Editing a minibinder against a Paraburkholderia BON domain protein

The starting design is a three-helix minibinder that lies against a BON domain-containing protein from Paraburkholderia.

Target sequence: MQNSKLITAVLAAALLAAASAYAQESSDATQSPPPLQKKVLRAQNRQTEHAVRKALTATKGLNSSGVVVLAKNGAVTLEGSVPEESQIALAQNAAQGVAQAKSVTNRLTVKEPGN

Starting design: SRREYIERLKRLFNRRLRRIKRRIRNGGGPPAEAAQALRIADELMERLEDIDEDELDDLIEFFRNFMNFIRN

Structure prediction before any mutation:
């Protein structure tokens, strides 16, 4: 009953449909969006996460499919797992090469796929 | 209404995440992996509380990465 594939599909579809239907209705009043500074900071964090993920994906020898990247104000944390211990350093080096990453905390563990 | 729909989505998402967290705690796997998964689920829940409609794509991507992690 707790099938992760079902959970992923249901949540993704519901969130995407809601965004399309409602985003355009909320912008017509002279009412400002949520505080601009807070939203800008969140967007900067997402931009940093995207840059780190791109660097991980571009790194030969690194399987980053199980890696989750969190960024807050330039502080990057790598969570999740890689299939080999040698890939922990590869992920660290890739993330440290990203200009937006002021620091990198590596919390990756080793987990062989399929086990 | 739009607000009601977003609130309903937040409740559904939070309920699903609480189920996932309970499954992780009860699954008997390595404690370190469980701790990682729980931290990521908490981050998802935090993002959900503060999110605007135009930030849903980033949330969906984060959730997808999380599901890839817990699936393996």
């Amino acid at each position: 009953m707790q099938n992760s594939k079902l959970i992923t599909a249901v949540l993704a579809a519901a969130l995407l449909a809601a965004a399309s239907a409602y985003a355009q209705e909320s912008s017509d009043a002279t009412q400002s969006p949520p505080p601009l500074q807070k939203k800008v900071l969140r967007a900067q964090n997402r931009q940093t996460e995207h840059a780190v993920r791109k660097a991980l994906t571009a790194t030969k020898g690194l399987n980053s499919s199980g890696v989750v990247v969190l960024a807050k104000n330039g502080a990057v944390t790598l969570e999740g797992s890689v299939p080999e211990e040698s890939q922990i350093a590869l992920a660290q080096n890739a993330a440290q090469g990203v200009a937006q990453a002021k620091s990198v905390t590596n919390r990756l563990t080793v987990k062989e796929p399929g086990n | 209404s739009r607000r009601e729909y977003i609130e309903r989505l937040k409740r559904l998402f939070n309920r699903r995440l609480r189920r996932i967290k309970r499954r992780i705690r009860n699954g008997g796997g390595p404690p370190a992996e469980a701790a990682q998964a729980l931290r990521i689920a908490d981050e998802l829940m935090e993002r959900l509380e503060d999110i605007d409609e135009d930030e849903l794509d980033d949330l969906i991507e984060f959730f997808r990465n999380f599901m890839n992690f817990i699936r393996n």

The binder's first and third helices pack against the target's greasy N-terminal stretch. Its second and third helices cover target Val68, Leu70, Glu79 and Gly80, while acidic residues around the start of the third face target Lys39 and Arg42. All structures and binding outcomes here are computed, not measured. Each design is compared with the parent, the best design so far. Edited residues belong to the binder, and the residues they touch belong to the target.

Problem. Ile60, in the third helix, packs against target Leu15 and Leu16. With threonine in its place, would binding get stronger?

Solution. No, predicted binding stays about the same. The pose shifts and Thr60 has no steady contact, so this greasy contact seems dispensable.

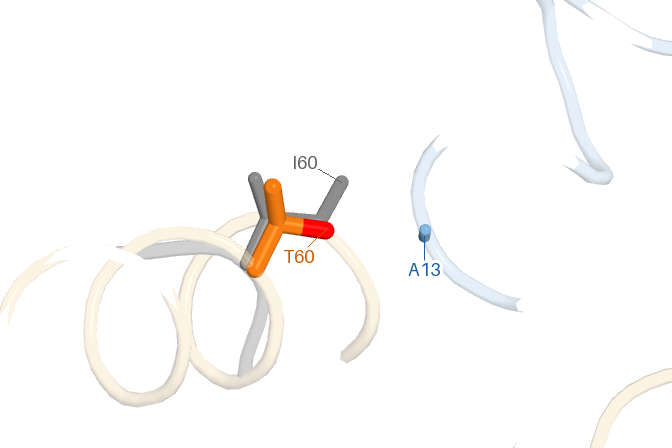
Threonine in place of Ile60 near target Ala13, with the old side chain gray, the new one orange and target residues blue. In every panel, a dashed line is a polar contact in that particular model; a bond that most other predictions lack is treated as absent in the text.

Problem. Arg23, in the first helix, grazes target Gln2 and Ser4. How does binding shift, if at all, with tryptophan in its place?

Solution. Predicted binding hardly shifts. The pose moves, trading contacts elsewhere, but the large ring finds no lasting partner.

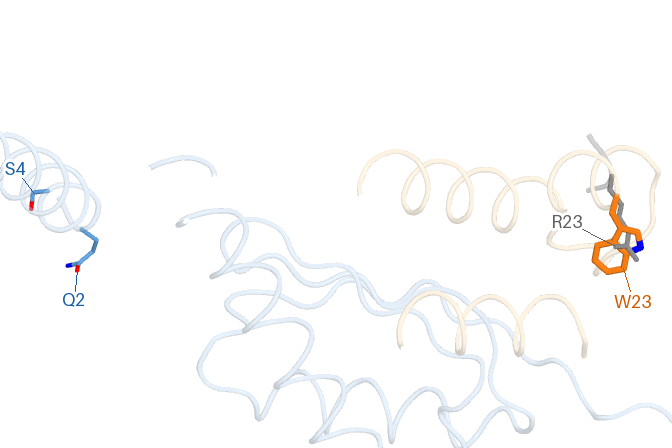
Tryptophan in place of Arg23, with target Gln2 and Ser4.

Problem. Gln36, in the second helix, hydrogen-bonds to target Glu79 and the backbones of Gly80 and Arg107. Asn65, in the third, barely reaches Arg53 and Val68. Do serine in place of Gln36 and glutamine in place of Asn65 compromise recognition?

Solution. No, predicted recognition improves, and this design becomes the parent. In a shifted pose, Ser36 keeps the bonds to Glu79 and Gly80, while Gln65 packs against Arg53 and hydrogen-bonds to it. Glutamine's extra reach may help, but neither edit is tested alone.

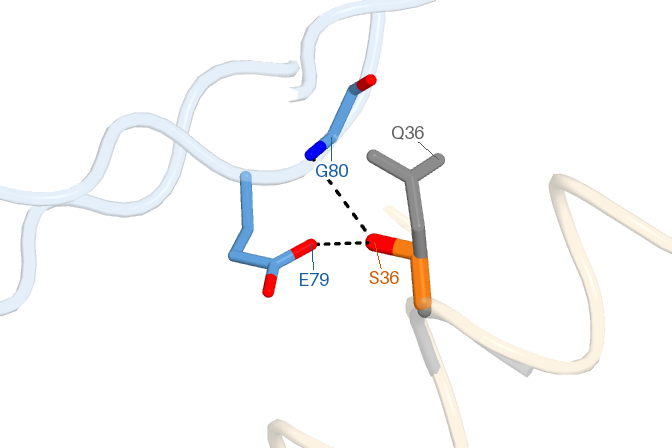
Serine in place of Gln36, with target Glu79 and Gly80.

Problem. Glu55, in the third helix, forms a salt bridge with target Arg42. What does threonine in its place do to affinity?

Solution. It reduces predicted affinity. Short, uncharged Thr55 makes no steady contact, and binder Asp52 loses its bridge to target Lys39. This basic patch probably needs an acidic partner.

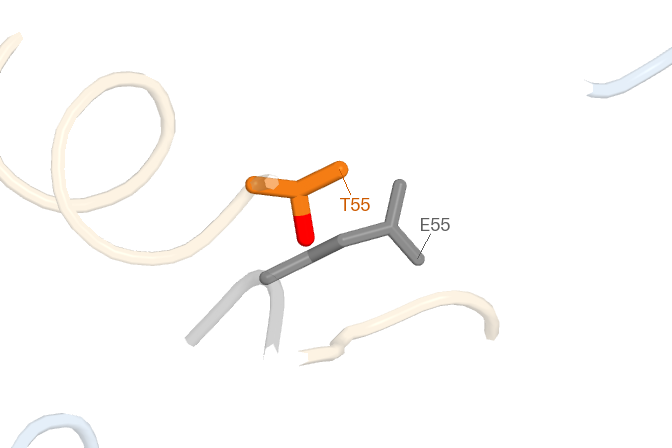
Threonine in place of Glu55, with no target residue close enough to be drawn.

Problem. Arg47, in the second helix, forms a salt bridge with target Glu49 but also sits near the positive Arg46. With asparagine in its place, would binding get stronger?

Solution. No, it is predicted to weaken greatly. The binder takes a different pose, with Asn47 hydrogen-bonding to target Asn45, Glu49 and the backbone of Ala71, among other contacts. These apparently cannot replace a charge pair that helps position the binder.

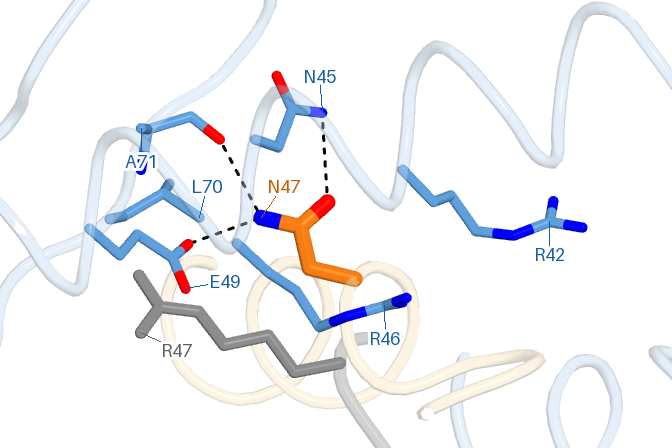
Asparagine in place of Arg47, with target Arg42, Asn45, Arg46, Glu49, Leu70 and Ala71.

Problem. Arg39, in the second helix, pairs with target Glu79 close to the like charge of Arg107. How does binding shift, if at all, with glutamine in its place?

Solution. It shifts sharply downward in the prediction. Gln39 still hydrogen-bonds to Glu79, but binder Glu33 lets go of target Lys111, and binder Ser36 of target Gly80. The salt bridge seems worth more than relief from the nearby repulsion.

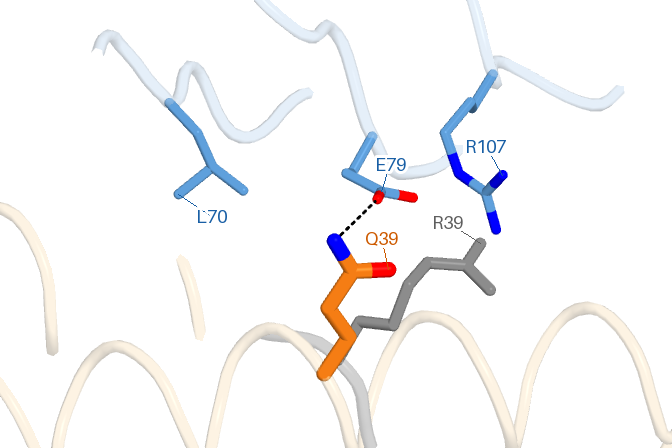
Glutamine in place of Arg39, with target Leu70, Glu79 and Arg107.

Problem. Glu53, early in the third helix, has no steady target contact. Does lysine in its place compromise recognition?

Solution. Yes, predicted recognition is compromised. Lys53 packs against target Tyr22, so the new contact does not explain the loss. Reversing a charge in the acidic stretch that faces basic target residues may be the cost.

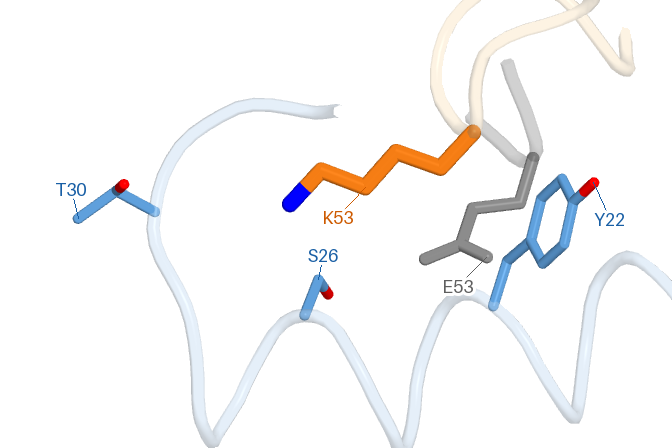
Lysine in place of Glu53, with target Tyr22, Ser26 and Thr30.

Problem. Asp50, in a loop, hydrogen-bonds through its backbone to target Arg42, and Phe69, in the third helix, rests on Gly80. What do tryptophan in place of Asp50 and glutamine in place of Phe69 do to affinity?

Solution. They greatly reduce predicted affinity. The pose shifts and Trp50 only brushes Pro34 and Arg42, while Gln69 still rests on Gly80. Losing either the loop's acid or the flat ring could be responsible.

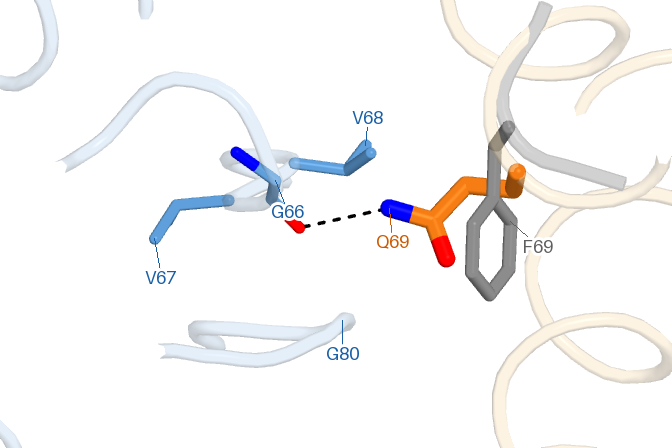
Glutamine in place of Phe69, with target Gly66, Val67, Val68 and Gly80.

Problem. Glu53 has no lasting partner on the target. With isoleucine in its place, would binding get stronger?

Solution. Yes, it is predicted to get stronger, and the edit joins the parent. Ile53 packs against target Tyr22. Lysine reaches that ring too, so the gain plausibly comes from offering a hydrophobic surface without a positive charge.

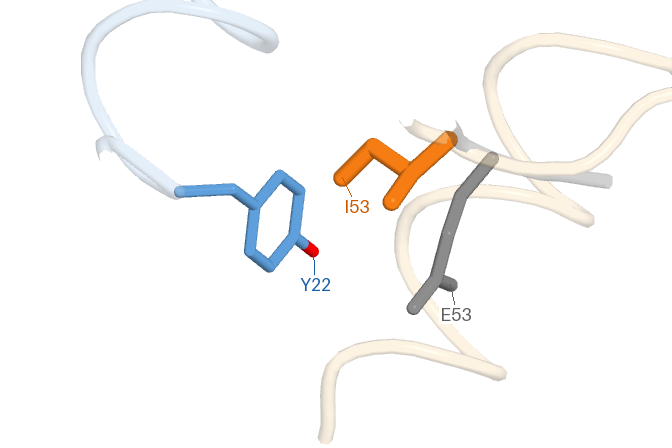
Isoleucine in place of Glu53, with target Tyr22.

Problem. Ala32, in the second helix, skims target Thr109, and Glu55 pairs with Arg42. How does binding shift, if at all, with glutamate in place of Ala32 and lysine in place of Glu55?

Solution. Predicted binding shifts far downward, and no reliable pose emerges. Lysine would put a positive charge opposite Arg42, a likely cause, though Glu32 may contribute.

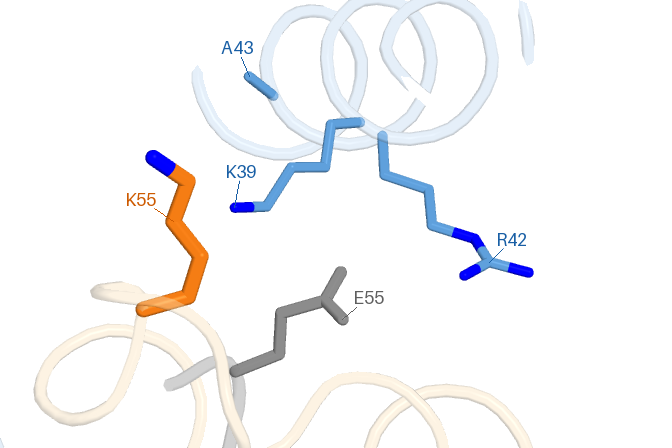
Lysine in place of Glu55, with target Lys39, Arg42 and Ala43.

Problem. Glu55 bridges to target Arg42, and Asn68, late in the third helix, lightly touches Ser65. Do lysine in place of Glu55 and tyrosine in place of Asn68 compromise recognition?

Solution. Yes, predicted recognition is severely compromised, again without a trustworthy pose. The shared Lys55 points toward charge repulsion, although it is never tested alone.

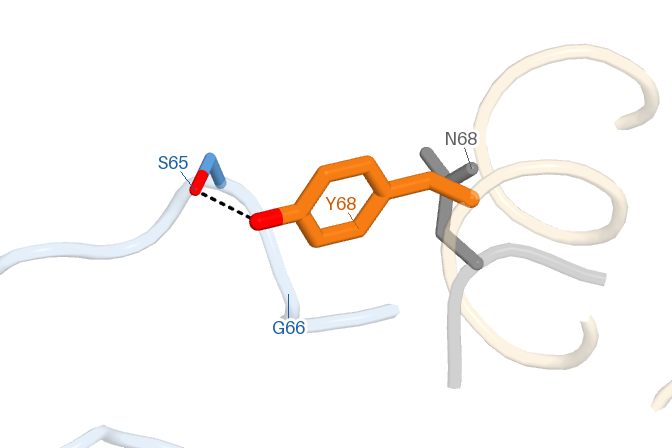
Tyrosine in place of Asn68, with target Ser65 and Gly66.

Problem. Asp52, in the loop before the third helix, packs against target Lys39 and forms a salt bridge with it. What does glutamate in its place do to affinity?

Solution. It raises predicted affinity, and this design becomes the parent. Glu52 makes the same contacts, so they do not explain the gain. The longer side chain may meet the lysine more comfortably.

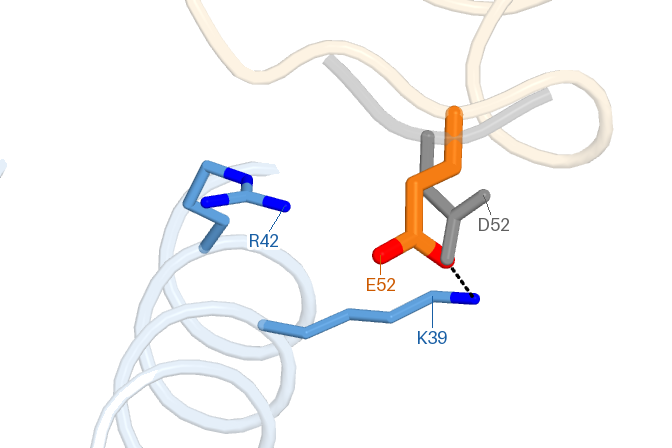
Glutamate in place of Asp52, with target Lys39 and Arg42.

Problem. Pro31, in the second helix, has no steady target contact, and Phe66, in the third, grazes Val68. With alanine in place of Pro31 and leucine in place of Phe66, would binding get stronger?

Solution. No, it is predicted to weaken instead. The pose shifts, but Ala31 still has no partner and Leu66 still grazes Val68. The cause is unclear and may lie in the binder's own shape.

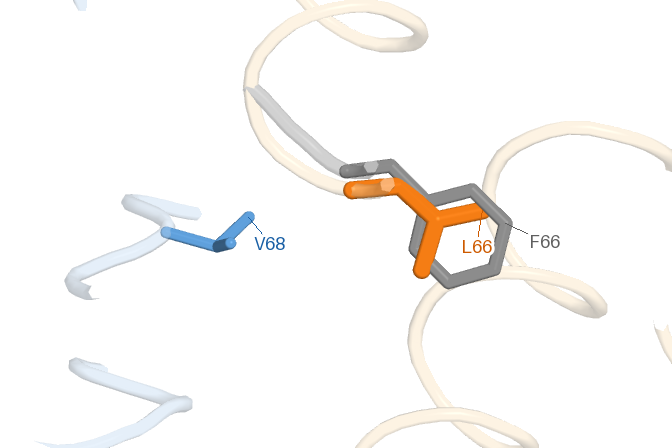
Leucine in place of Phe66, with target Val68.

Problem. Arg3, in the first helix, makes no lasting target contact. How does binding shift, if at all, with glutamate in its place?

Solution. Predicted binding stays essentially level. Glu3 also has no partner, so charge probably matters little here.

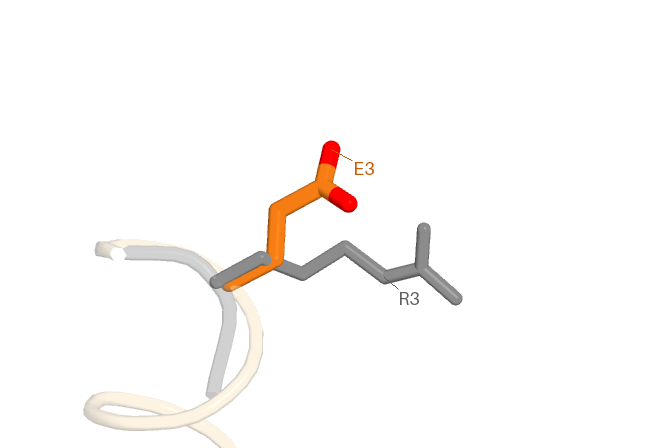
Glutamate in place of Arg3, with no target residue close enough to be drawn.

Problem. In the third helix, Phe62 packs against target Val68 and Leu70, while Phe66 just reaches Val68. Does leucine in place of both compromise recognition?

Solution. No, predicted recognition is about unchanged, and the parent stays. Leu62 keeps only Leu70, Leu66 has no steady contact, and binder Gln65 loses target Arg53. A smaller hydrophobic side chain apparently suffices on this patch.

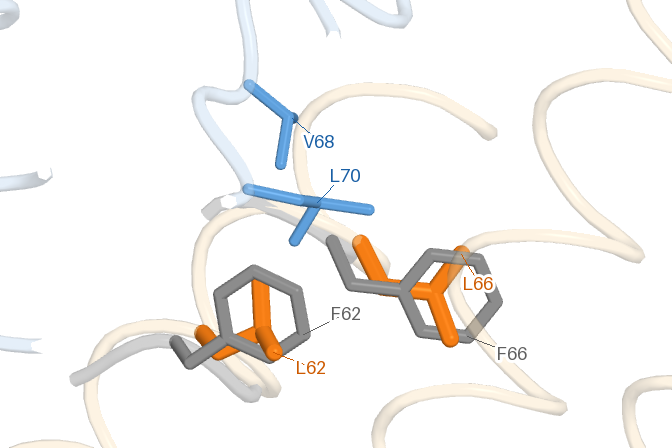
Leucines in place of Phe62 and Phe66, with target Val68 and Leu70.

Problem. Arg39 pairs with target Glu79, and Phe69 lies on Gly80. What do asparagine in place of Arg39 and leucine in place of Phe69 do to affinity?

Solution. They sharply reduce predicted affinity. Asn39 offers Glu79 only a hydrogen bond, and Leu69 barely meets Gly66, Val68 and Gly80. As with glutamine at 39, the missing salt bridge could be enough, leaving leucine's share uncertain.

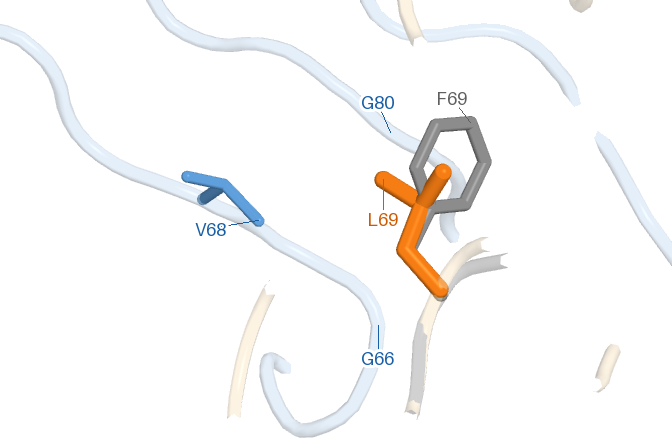
Leucine in place of Phe69, with target Gly66, Val68 and Gly80.

Problem. Neither Gly28, in a loop, nor Glu61, in the third helix, touches the target steadily. With alanine in place of Gly28 and aspartate in place of Glu61, would binding get stronger?

Solution. No, predicted binding stays about the same. In a shifted pose, Ala28 remains unengaged and Asp61 forms a salt bridge with target Arg53. An added charge pair need not bring a net gain, perhaps because water competes for exposed charges.

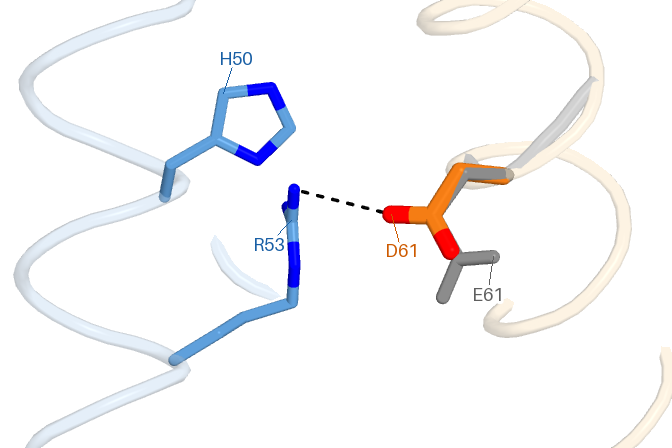
Aspartate in place of Glu61, with target His50 and Arg53.

Problem. In the current parent, Glu55 packs against target Lys39 as well as pairing with Arg42. How does binding shift, if at all, with tyrosine in its place?

Solution. It shifts steeply downward in the prediction. The pose moves, Tyr55 settles on target Ala43, and binder Glu52 stops packing against target Lys39. Ring packing seems a poor substitute for the negative charge.

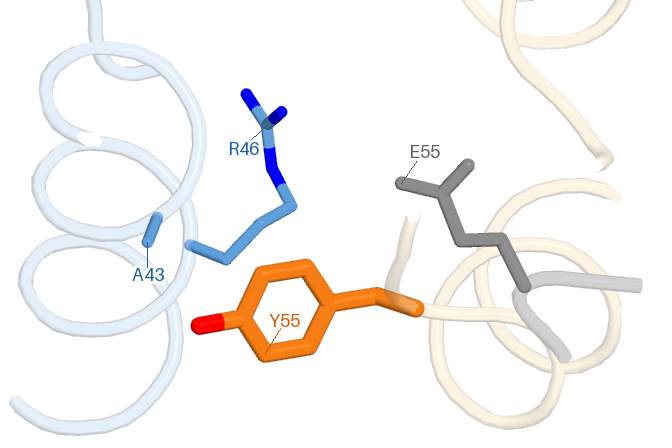
Tyrosine in place of Glu55, with target Ala43 and Arg46.

The best design overall carries serine in place of Gln36, glutamate in place of Asp52, isoleucine in place of Glu53 and glutamine in place of Asn65. It is predicted to bind far better than the start, with a confidently modelled interface.

Final design: SRREYIERLKRLFNRRLRRIKRRIRNGGGPPAEAASALRIADELMERLEDIEIDELDDLIEFFRQFMNFIRN

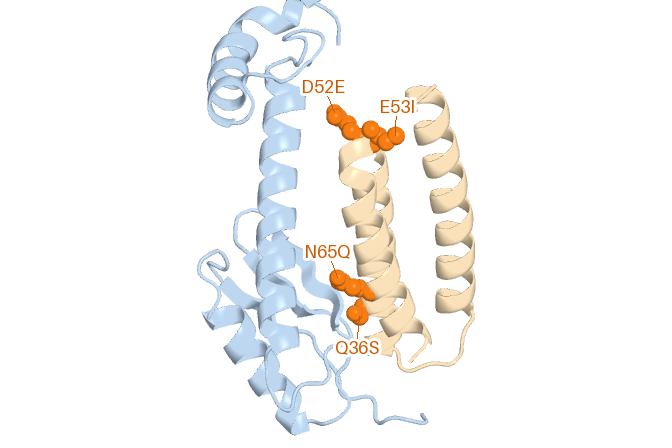
The final complex, with the target pale blue, the binder pale orange and the side chains that differ from the start as orange spheres.

The predictions favor a binder that matches this target's charges. They favor glutamate at binder positions 52 and 55, facing target Lys39 and Arg42, and arginine at 39 and 47, facing target Glu79 and Glu49. Binder Asp54 and Asp58 also meet the basic helix, though neither is varied. Binder Ile40 and a hydrophobic residue at 62, phenylalanine or leucine, cover the target's Val68 and Leu70 patch. Isoleucine is favored at 53, although its contact with target Tyr22 is not among those seen in the final model. Ser36 and Gln65 are favored as a pair, hydrogen-bonding to target Glu79 and Arg53. Asp50 and Phe69 seem prudent to keep, though they are changed only alongside other edits.

The predictions argue against neutral amides in place of the two arginines, any loss of the acid at 55, and lysine in the binder's acidic stretch. The edits tried at binder positions 3, 23 and 60 make little predicted difference.